# Redesigning a nanobody against a Tatumella phage protein

The target is a phage protein from Tatumella, possibly a single domain of it: MRRNKQEKLTESVLGEAVISLLEVNAPLNGSTLANCIKHMITVEVNPERSHALCCALAEVKASLSSAREADSVKTSAIPAFKDIKKH

The starting nanobody, numbered sequentially along its chain: QVQLVQSGGGLVQAGGSLRLSCAASVRSSSILEIGWYRQAPGKQRELVADIDSGGITNYADSGKGRFTISRDNAKNTVYLQMNRLKPEDTAVYYCHAIVYRGPFSNAWGQGTQVTVSS

Predicted complex (target, then binder):
């Protein structure tokens, strides 16, 4: 599967967040993952990584909203970052 | 480019209340997340509360039940209402926002001192 550099970096920082939670035996779910990524954003100094972390956060939150909204309403209120999980 | 201007804060007696405000230079529709962090001397900056574009709030345990975050989308402003303040709430409070206007960006406010005396 071909993926651009931004998508690869976004997946990489998402993996870092997952590994961080696993290393401290924290629960692994959408909420804990989002909180972990928010913390990573607050300390990141590299602009490309900071952007990738923001993308990762948007994906996690879109995934949580899609799971809940699949029973009731569309997710069109989410910002236009390609509605990350609508594929 | 995104500016966050904070107001509120100051000195208050234990048990008192304060309301912090953070006005953003961008429309609320561009704000993915906005909230408050705090940093006491010698400690790491920690989350206090945030609110996302859908209105979902998240609170740290230290202020849960005492602090309320809210947005006024017409004014592009977020508020933190802090009640029943304790000396351990003494810190510099920072507004932080994650914004999407094509690329993502994030920004910090200038910080405001909150001091709770016993």
């Amino acid at each position: 599967m071909r993926r651009n550099k931004q998508e690869k970096l976004t997946e990489s920082v998402l993996g870092e967040a997952v590994i961080s939670l696993l290393e401290v035996n924290a629960p692994l779910n959408g909420s804990t993952l989002a909180n972990c990524i928010k913390h990573m954003i607050t300390v990141e100094v590299n602009p490309e990584r900071s952007h990738a972390l923001c993308c990762a956060l948007a994906e996690v939150k879109a995934s949580l909203s899609s799971a809940r909204e699949a029973d009731s309403v569309k997710t069109s209120a989410i910002p236009a970052f390609k509605d990350i999980k609508k594929h | 480019q995104v500016q966050l201007v904070q107001s509120g804060g100051g000195l208050v007696q234990a048990g008192g209340s304060l309301r912090l405000s953070c006005a953003a230079s961008v429309r609320s529709s561009s704000i993915l997340e906005i909230g408050w962090y705090r940093q006491a001397p010698g400690k790491q900056r920690e989350l206090v509360a945030d609110i996302d574009s859908g209105g979902i709030t998240n609170y740290a345990d230290s202020g849960k039940g005492r602090f309320t975050i809210s947005r006024d989308n017409a004014k592009n402003t977020v508020y933190l209402q802090m009640n029943r303040l304790k000396p351990e709430d003494t810190a510099v409070y920072y507004c932080h926002a994650i914004v999407y206007r094509g690329p993502f960006s994030n920004a910090w406010g200038q910080g405001t001192q909150v001091t709770v005396s016993s």

All structures and shifts in binding described here come from computation, not experiment.

## 1. What does a longer acid do at position 50?

D50E adds a methylene to a CDR2 aspartate that forms a salt bridge with the target's K38. The variant is a poorer predicted binder than the starting design, our first reference. It cannot be placed reliably on the target. The charge is unchanged, so the bridge may depend on side-chain length.

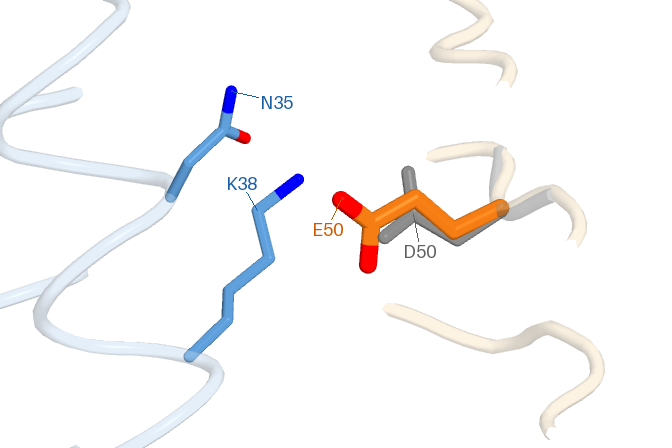
D50E laid onto the earlier pose near N35 and K38, with the old side chain gray, the new one orange and target residues blue. Only one of the repeated predictions is pictured each time, with dashes for its possible hydrogen bonds; some don't hold up in repeat predictions, and the text doesn't count them.

## 2. How does leucine compare with glutamate at position 33?

E33L replaces a CDR1 acid that bridges to the target's K38 and K61 and also rests against K61. It ranks about the same, and the reference stays. L33 loses the bridges but lies against K38, where hydrophobic contact with the lysine's carbon chain may compensate.

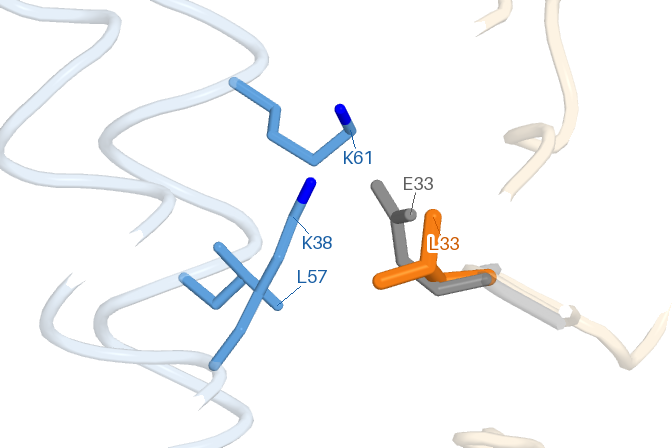
E33L with target residues K38, L57 and K61.

## 3. What happens with leucine at position 104?

F104L alters a CDR3 residue that nestles against the target's H51, C54, C55 and A58, with a backbone hydrogen bond to H51. The result is a predicted loss, with no dependable binding pose. Leucine is still hydrophobic, but probably cannot cover this helical surface as a flat ring does.

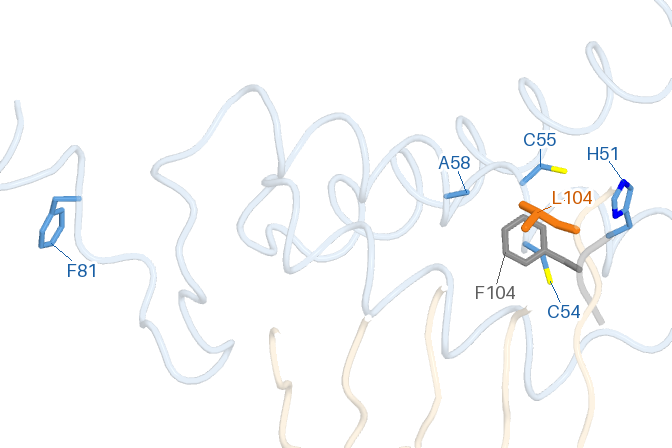
F104L with target residues H51, C54, C55, A58 and F81.

## 4. How does a ring fare at position 52?

D52F swaps out a CDR2 aspartate that lies against the target's K61 and forms a salt bridge with it. This ranks far worse. No convincing complex emerges, plausibly because a bulky, neutral ring cannot replace the charge pairing.

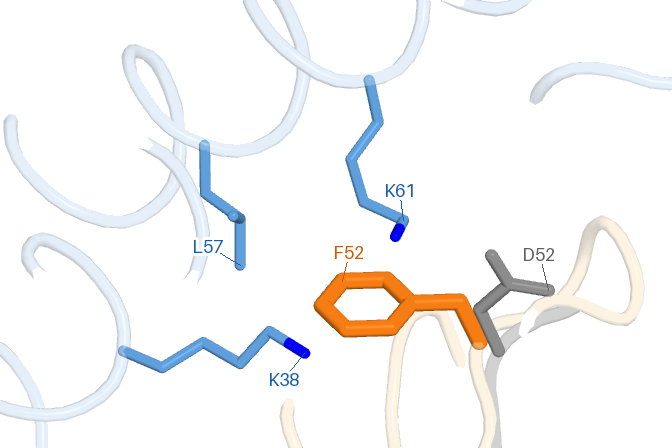
D52F laid onto the earlier pose, with target residues K38, L57 and K61.

## 5. What does a polar residue do at position 32?

L32Q changes a CDR1 leucine that only grazes the target's A58. It is a better predicted binder and becomes the reference. Q32 makes no lasting contact with the target, and the binder's F104 loses touch with A58, so the contacts do not explain the gain.

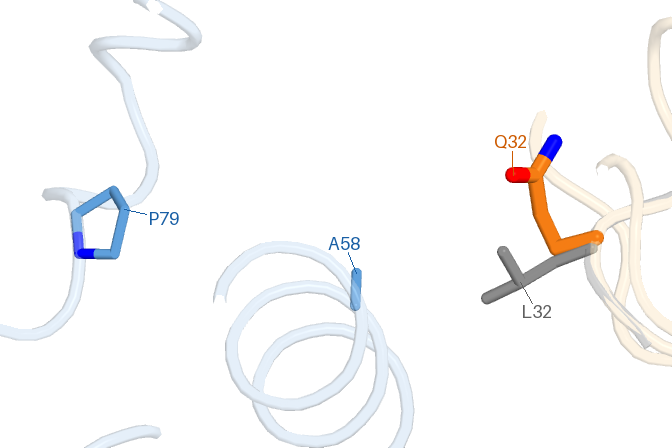
L32Q with target residues A58 and P79.

## 6. Can an amide stand in for the acid at position 50?

D50N keeps the shape of the aspartate that pairs with the target's K38 but removes its charge. The change is expected to reduce affinity sharply, and the pose becomes uncertain. Together with round 1, this suggests that the site needs both the negative charge and the short reach.

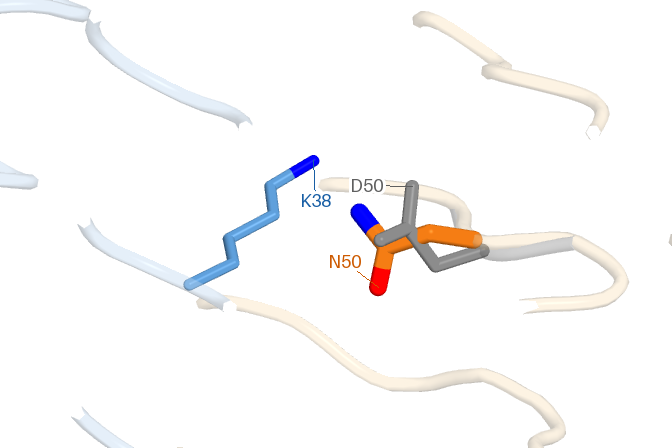
D50N laid onto the earlier pose beside the target's K38.

## 7. How does tyrosine fit at position 106?

N106Y enlarges a CDR3 asparagine that touches the target's I41 and hydrogen-bonds to its S50. The variant is far inferior by the score. It has no trustworthy pose, perhaps because the ring is too large for the space beside those residues.

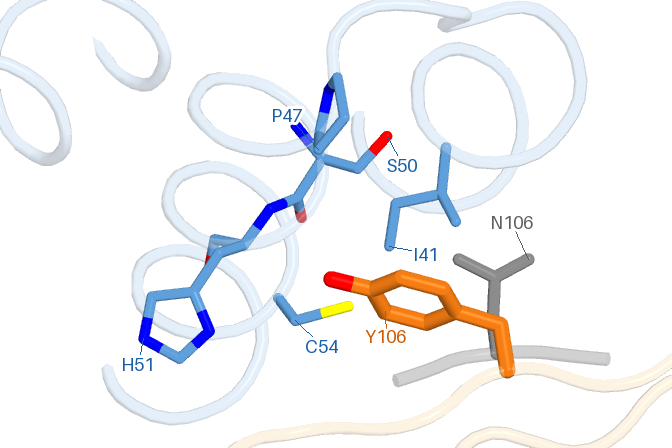
N106Y with target residues I41, P47, S50, H51 and C54.

## 8. What follows when arginine replaces proline 103?

P103R changes a CDR3 proline that just brushes the target's H51. This brings a predicted gain, and the reference now carries L32Q/P103R. R103 lies against H51, so its long side chain probably adds useful contact. Removing proline may also let the loop settle differently.

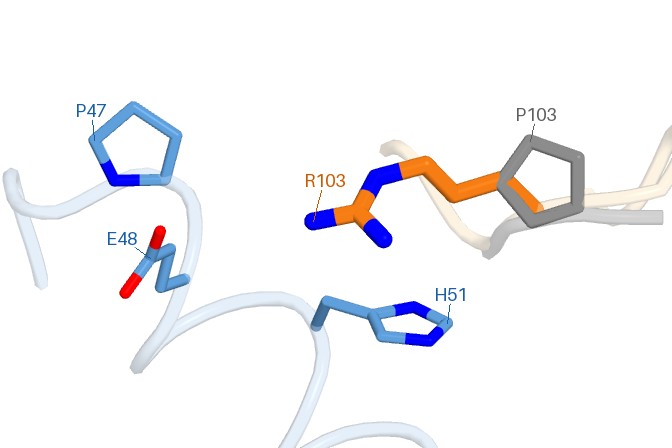
P103R with target residues P47, E48 and H51.

## 9. What does an aromatic residue do at position 98?

I98Y replaces a CDR3 isoleucine that, in the reference, sits against the target's C54. It ranks much worse, and its placement on the target is unresolved. The spot may be shaped for a compact, branched side chain.

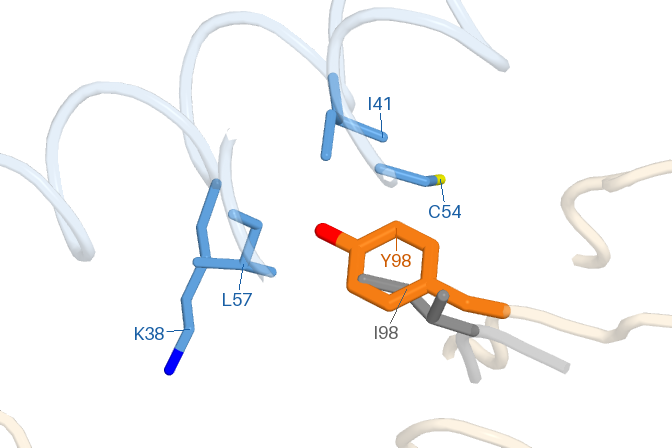
I98Y with target residues K38, I41, C54 and L57.

## 10. How does valine behave at position 104?

F104V shrinks the binder residue that covers the target's H51, C54 and C55. The predicted loss is large, and the nanobody shifts. V104 touches the target's S50 and C54 but loses the backbone bond to H51, while the binder's N106 loses its bond to S50. New contacts elsewhere, including the binder's H96 with the target's T42, apparently cannot make up for the missing ring.

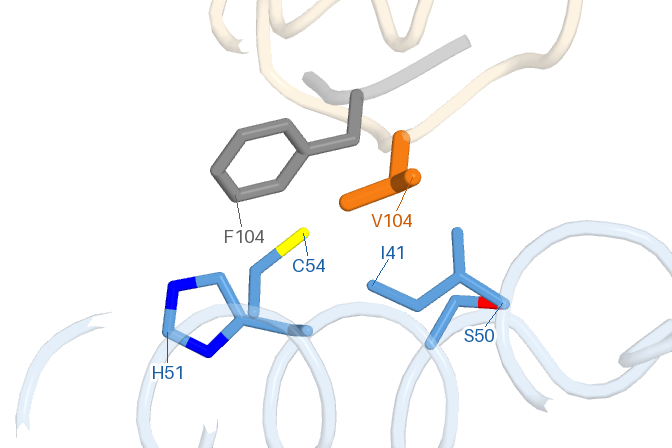
F104V with the old binder laid onto the new pose, showing target residues I41, S50, H51 and C54.

## 11. What do paired changes at 98 and 103 do?

I98L/R103G alters the isoleucine against the target's C54 and the arginine against its H51. The pair makes a much poorer predicted binder, again in a shifted pose. L98 touches the target's I41 and C54, while G103 has no stable contact. The binder's E33 no longer rests on K61, nor its N106 on I41. Glycine may loosen the loop, but neither change is tested alone.

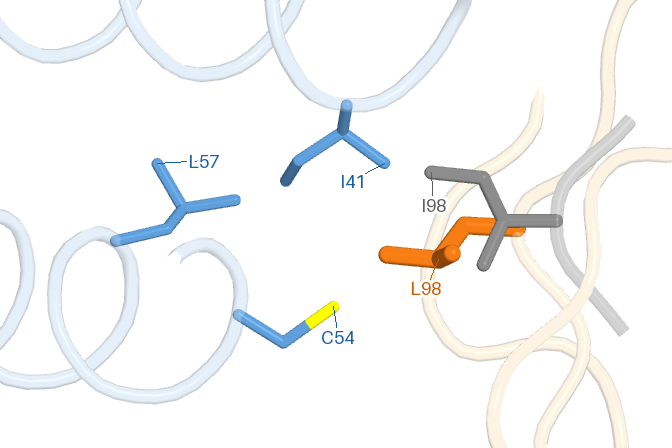
I98L with target residues I41, C54 and L57.

## 12. What about a ring with a hydroxyl at position 52?

D52Y again replaces the aspartate paired with the target's K61. It is expected to reduce affinity substantially. Y52 leans on K61 and hydrogen-bonds to the target's K38, but the salt bridge is gone, as is the bond from the binder's N58 to the target's N35. Both rings tried here rank far worse, which points to a preference for a small acid.

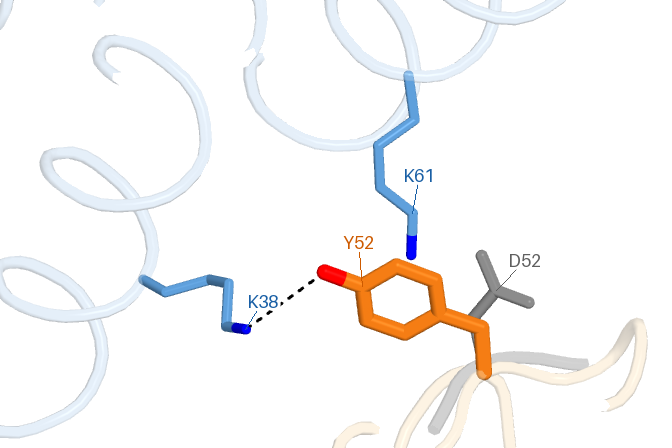
D52Y with target residues K38 and K61.

## 13. How does threonine fare at position 104?

F104T puts a small polar residue in place of the ring against the target's H51, C54 and C55. By the score it is markedly inferior, and no reliable pose is found. Like leucine and valine, threonine probably offers too little flat surface.

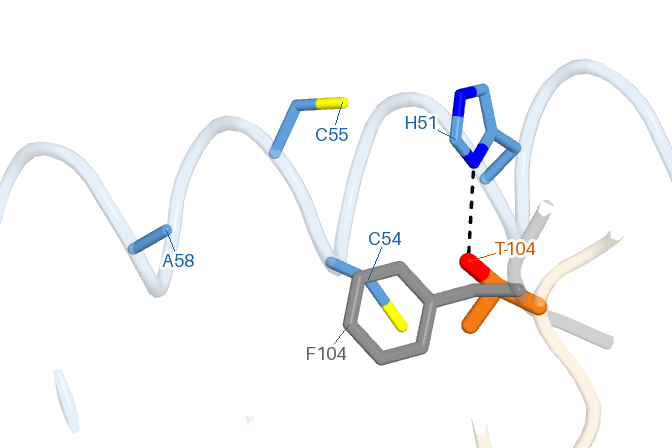
F104T with target residues H51, C54, C55 and A58.

## 14. What does a hydrophobic residue do at position 50?

D50L removes the acid that bridges to the target's K38. The outcome is a large predicted loss. L50 still touches K38, but without charge pairing, and the binder's E33 stops resting against the target's K61. The swap to leucine that is tolerated at 33 is costly here, suggesting that D50 is the more important partner for K38.

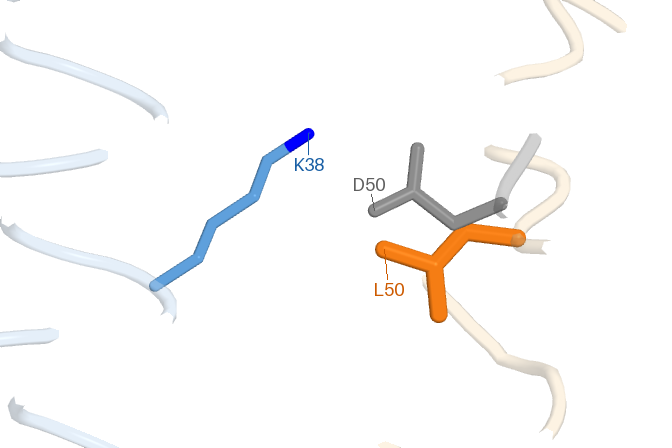
D50L beside the target's K38.

## 15. What does reversing the charge at position 33 do?

E33K puts a lysine where glutamate bridges to the target's K38 and K61. This ranks far worse and leaves the pose in doubt. Since neutral leucine is tolerated, repulsion from the target's lysines is a likelier cause than the lost bridges.

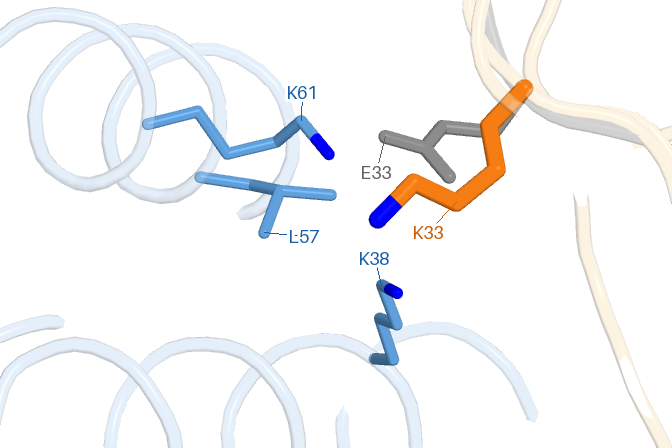
E33K laid onto the earlier pose, with target residues K38, L57 and K61.

## 16. How does arginine fit at position 98?

I98R trades the isoleucine against the target's C54 for a long, charged side chain. It is a far poorer predicted binder. R98 reaches the target's C54 and L57, and the binder's F104 regains A58, but the binder's E33 and N106 lose their close fit with K61 and I41, respectively. As with tyrosine, extra size may disturb the neighbors, and a charge is probably unwelcome on this hydrophobic patch.

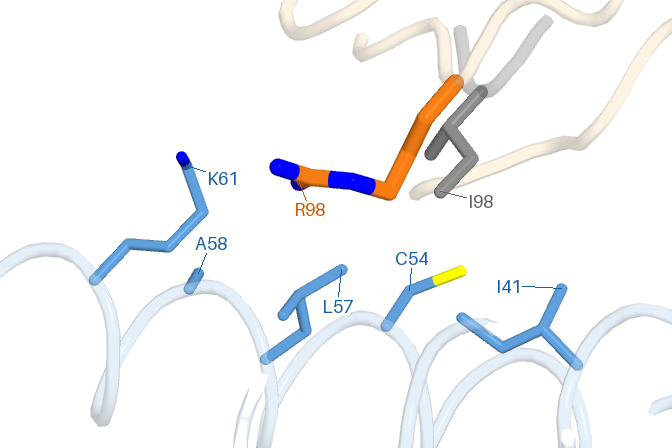
I98R with target residues I41, C54, L57, A58 and K61.

## 17. What do paired changes at 104 and 106 do?

F104Y/N106V adds a hydroxyl to the ring against the target's H51, C54 and C55, and replaces the asparagine that touches its I41 and bonds to S50. The pair is expected to enhance affinity and joins the reference. Y104 keeps the ring's contacts and the backbone bond to H51. V106 gives up the S50 bond but stays against I41, and the binder's E33 now touches the target's L57. Valine may suit the hydrophobic I41, though credit cannot be divided between the changes.

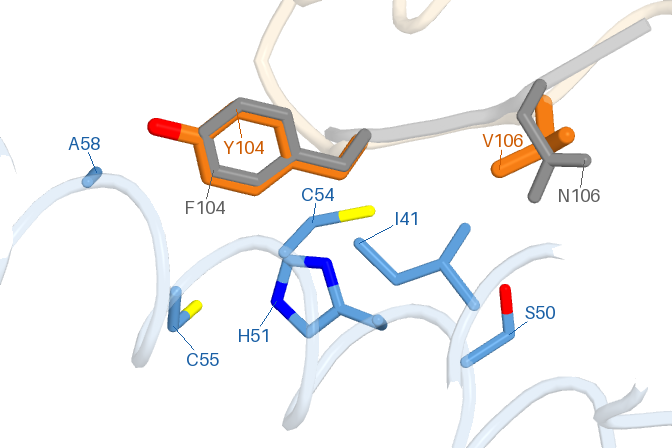
F104Y/N106V with target residues I41, S50, H51, C54, C55 and A58.

## 18. What does an acid do at position 58?

N58D adds a charge to a CDR2 residue that hydrogen-bonds to the target's N35. The ranking is essentially unchanged, so the reference stands. D58 trades that bond for a salt bridge to the target's K38, and the binder's E33 loses contact with L57. K38 already has acidic partners, so another may add little.

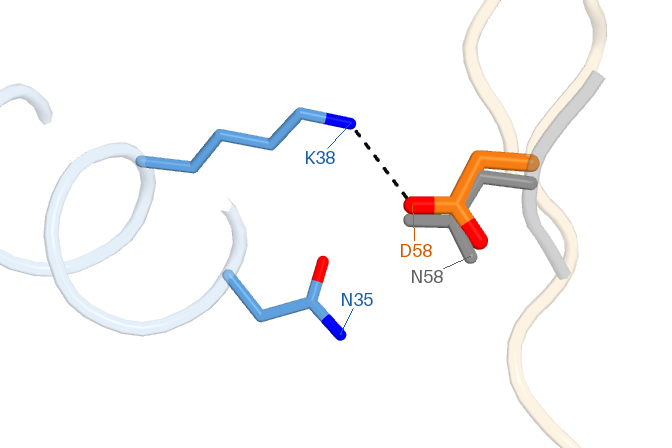
N58D with target residues N35 and K38.

## What does this target want from a binder?

The best design carries L32Q/P103R/F104Y/N106V. It ranks far better than the start and has a confidently modelled interface.

Its sequence is: QVQLVQSGGGLVQAGGSLRLSCAASVRSSSIQEIGWYRQAPGKQRELVADIDSGGITNYADSGKGRFTISRDNAKNTVYLQMNRLKPEDTAVYYCHAIVYRGRYSVAWGQGTQVTVSS

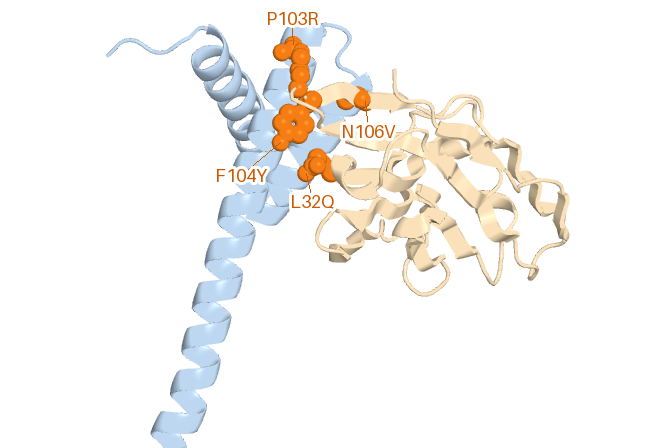
The final complex, with the target pale blue, the binder pale orange and side chains that differ from the start as orange spheres.

The predictions favor short acids facing the target's lysines: D50 for K38 and D52 for K61. The binder's E33 bridges to both, although leucine ranks similarly there, and its position 58 accepts asparagine or aspartate.

In CDR3, they favor an aromatic ring at 104 over the target's H51, C54 and C55, with arginine at 103 beside H51. Compact side chains suit 98 and 106: isoleucine against the target's C54, and valine, tested only alongside Y104, against its I41. Glutamine is preferred to leucine at the binder's position 32, for unclear reasons. Framework residues Y37 and W108 rest against the target's T42 but are never varied.

The predicted losses argue against lengthening or neutralizing the binder's D50, placing rings at 52, 98 or 106, putting a positive charge at 33 or 98, and giving up the ring at 104.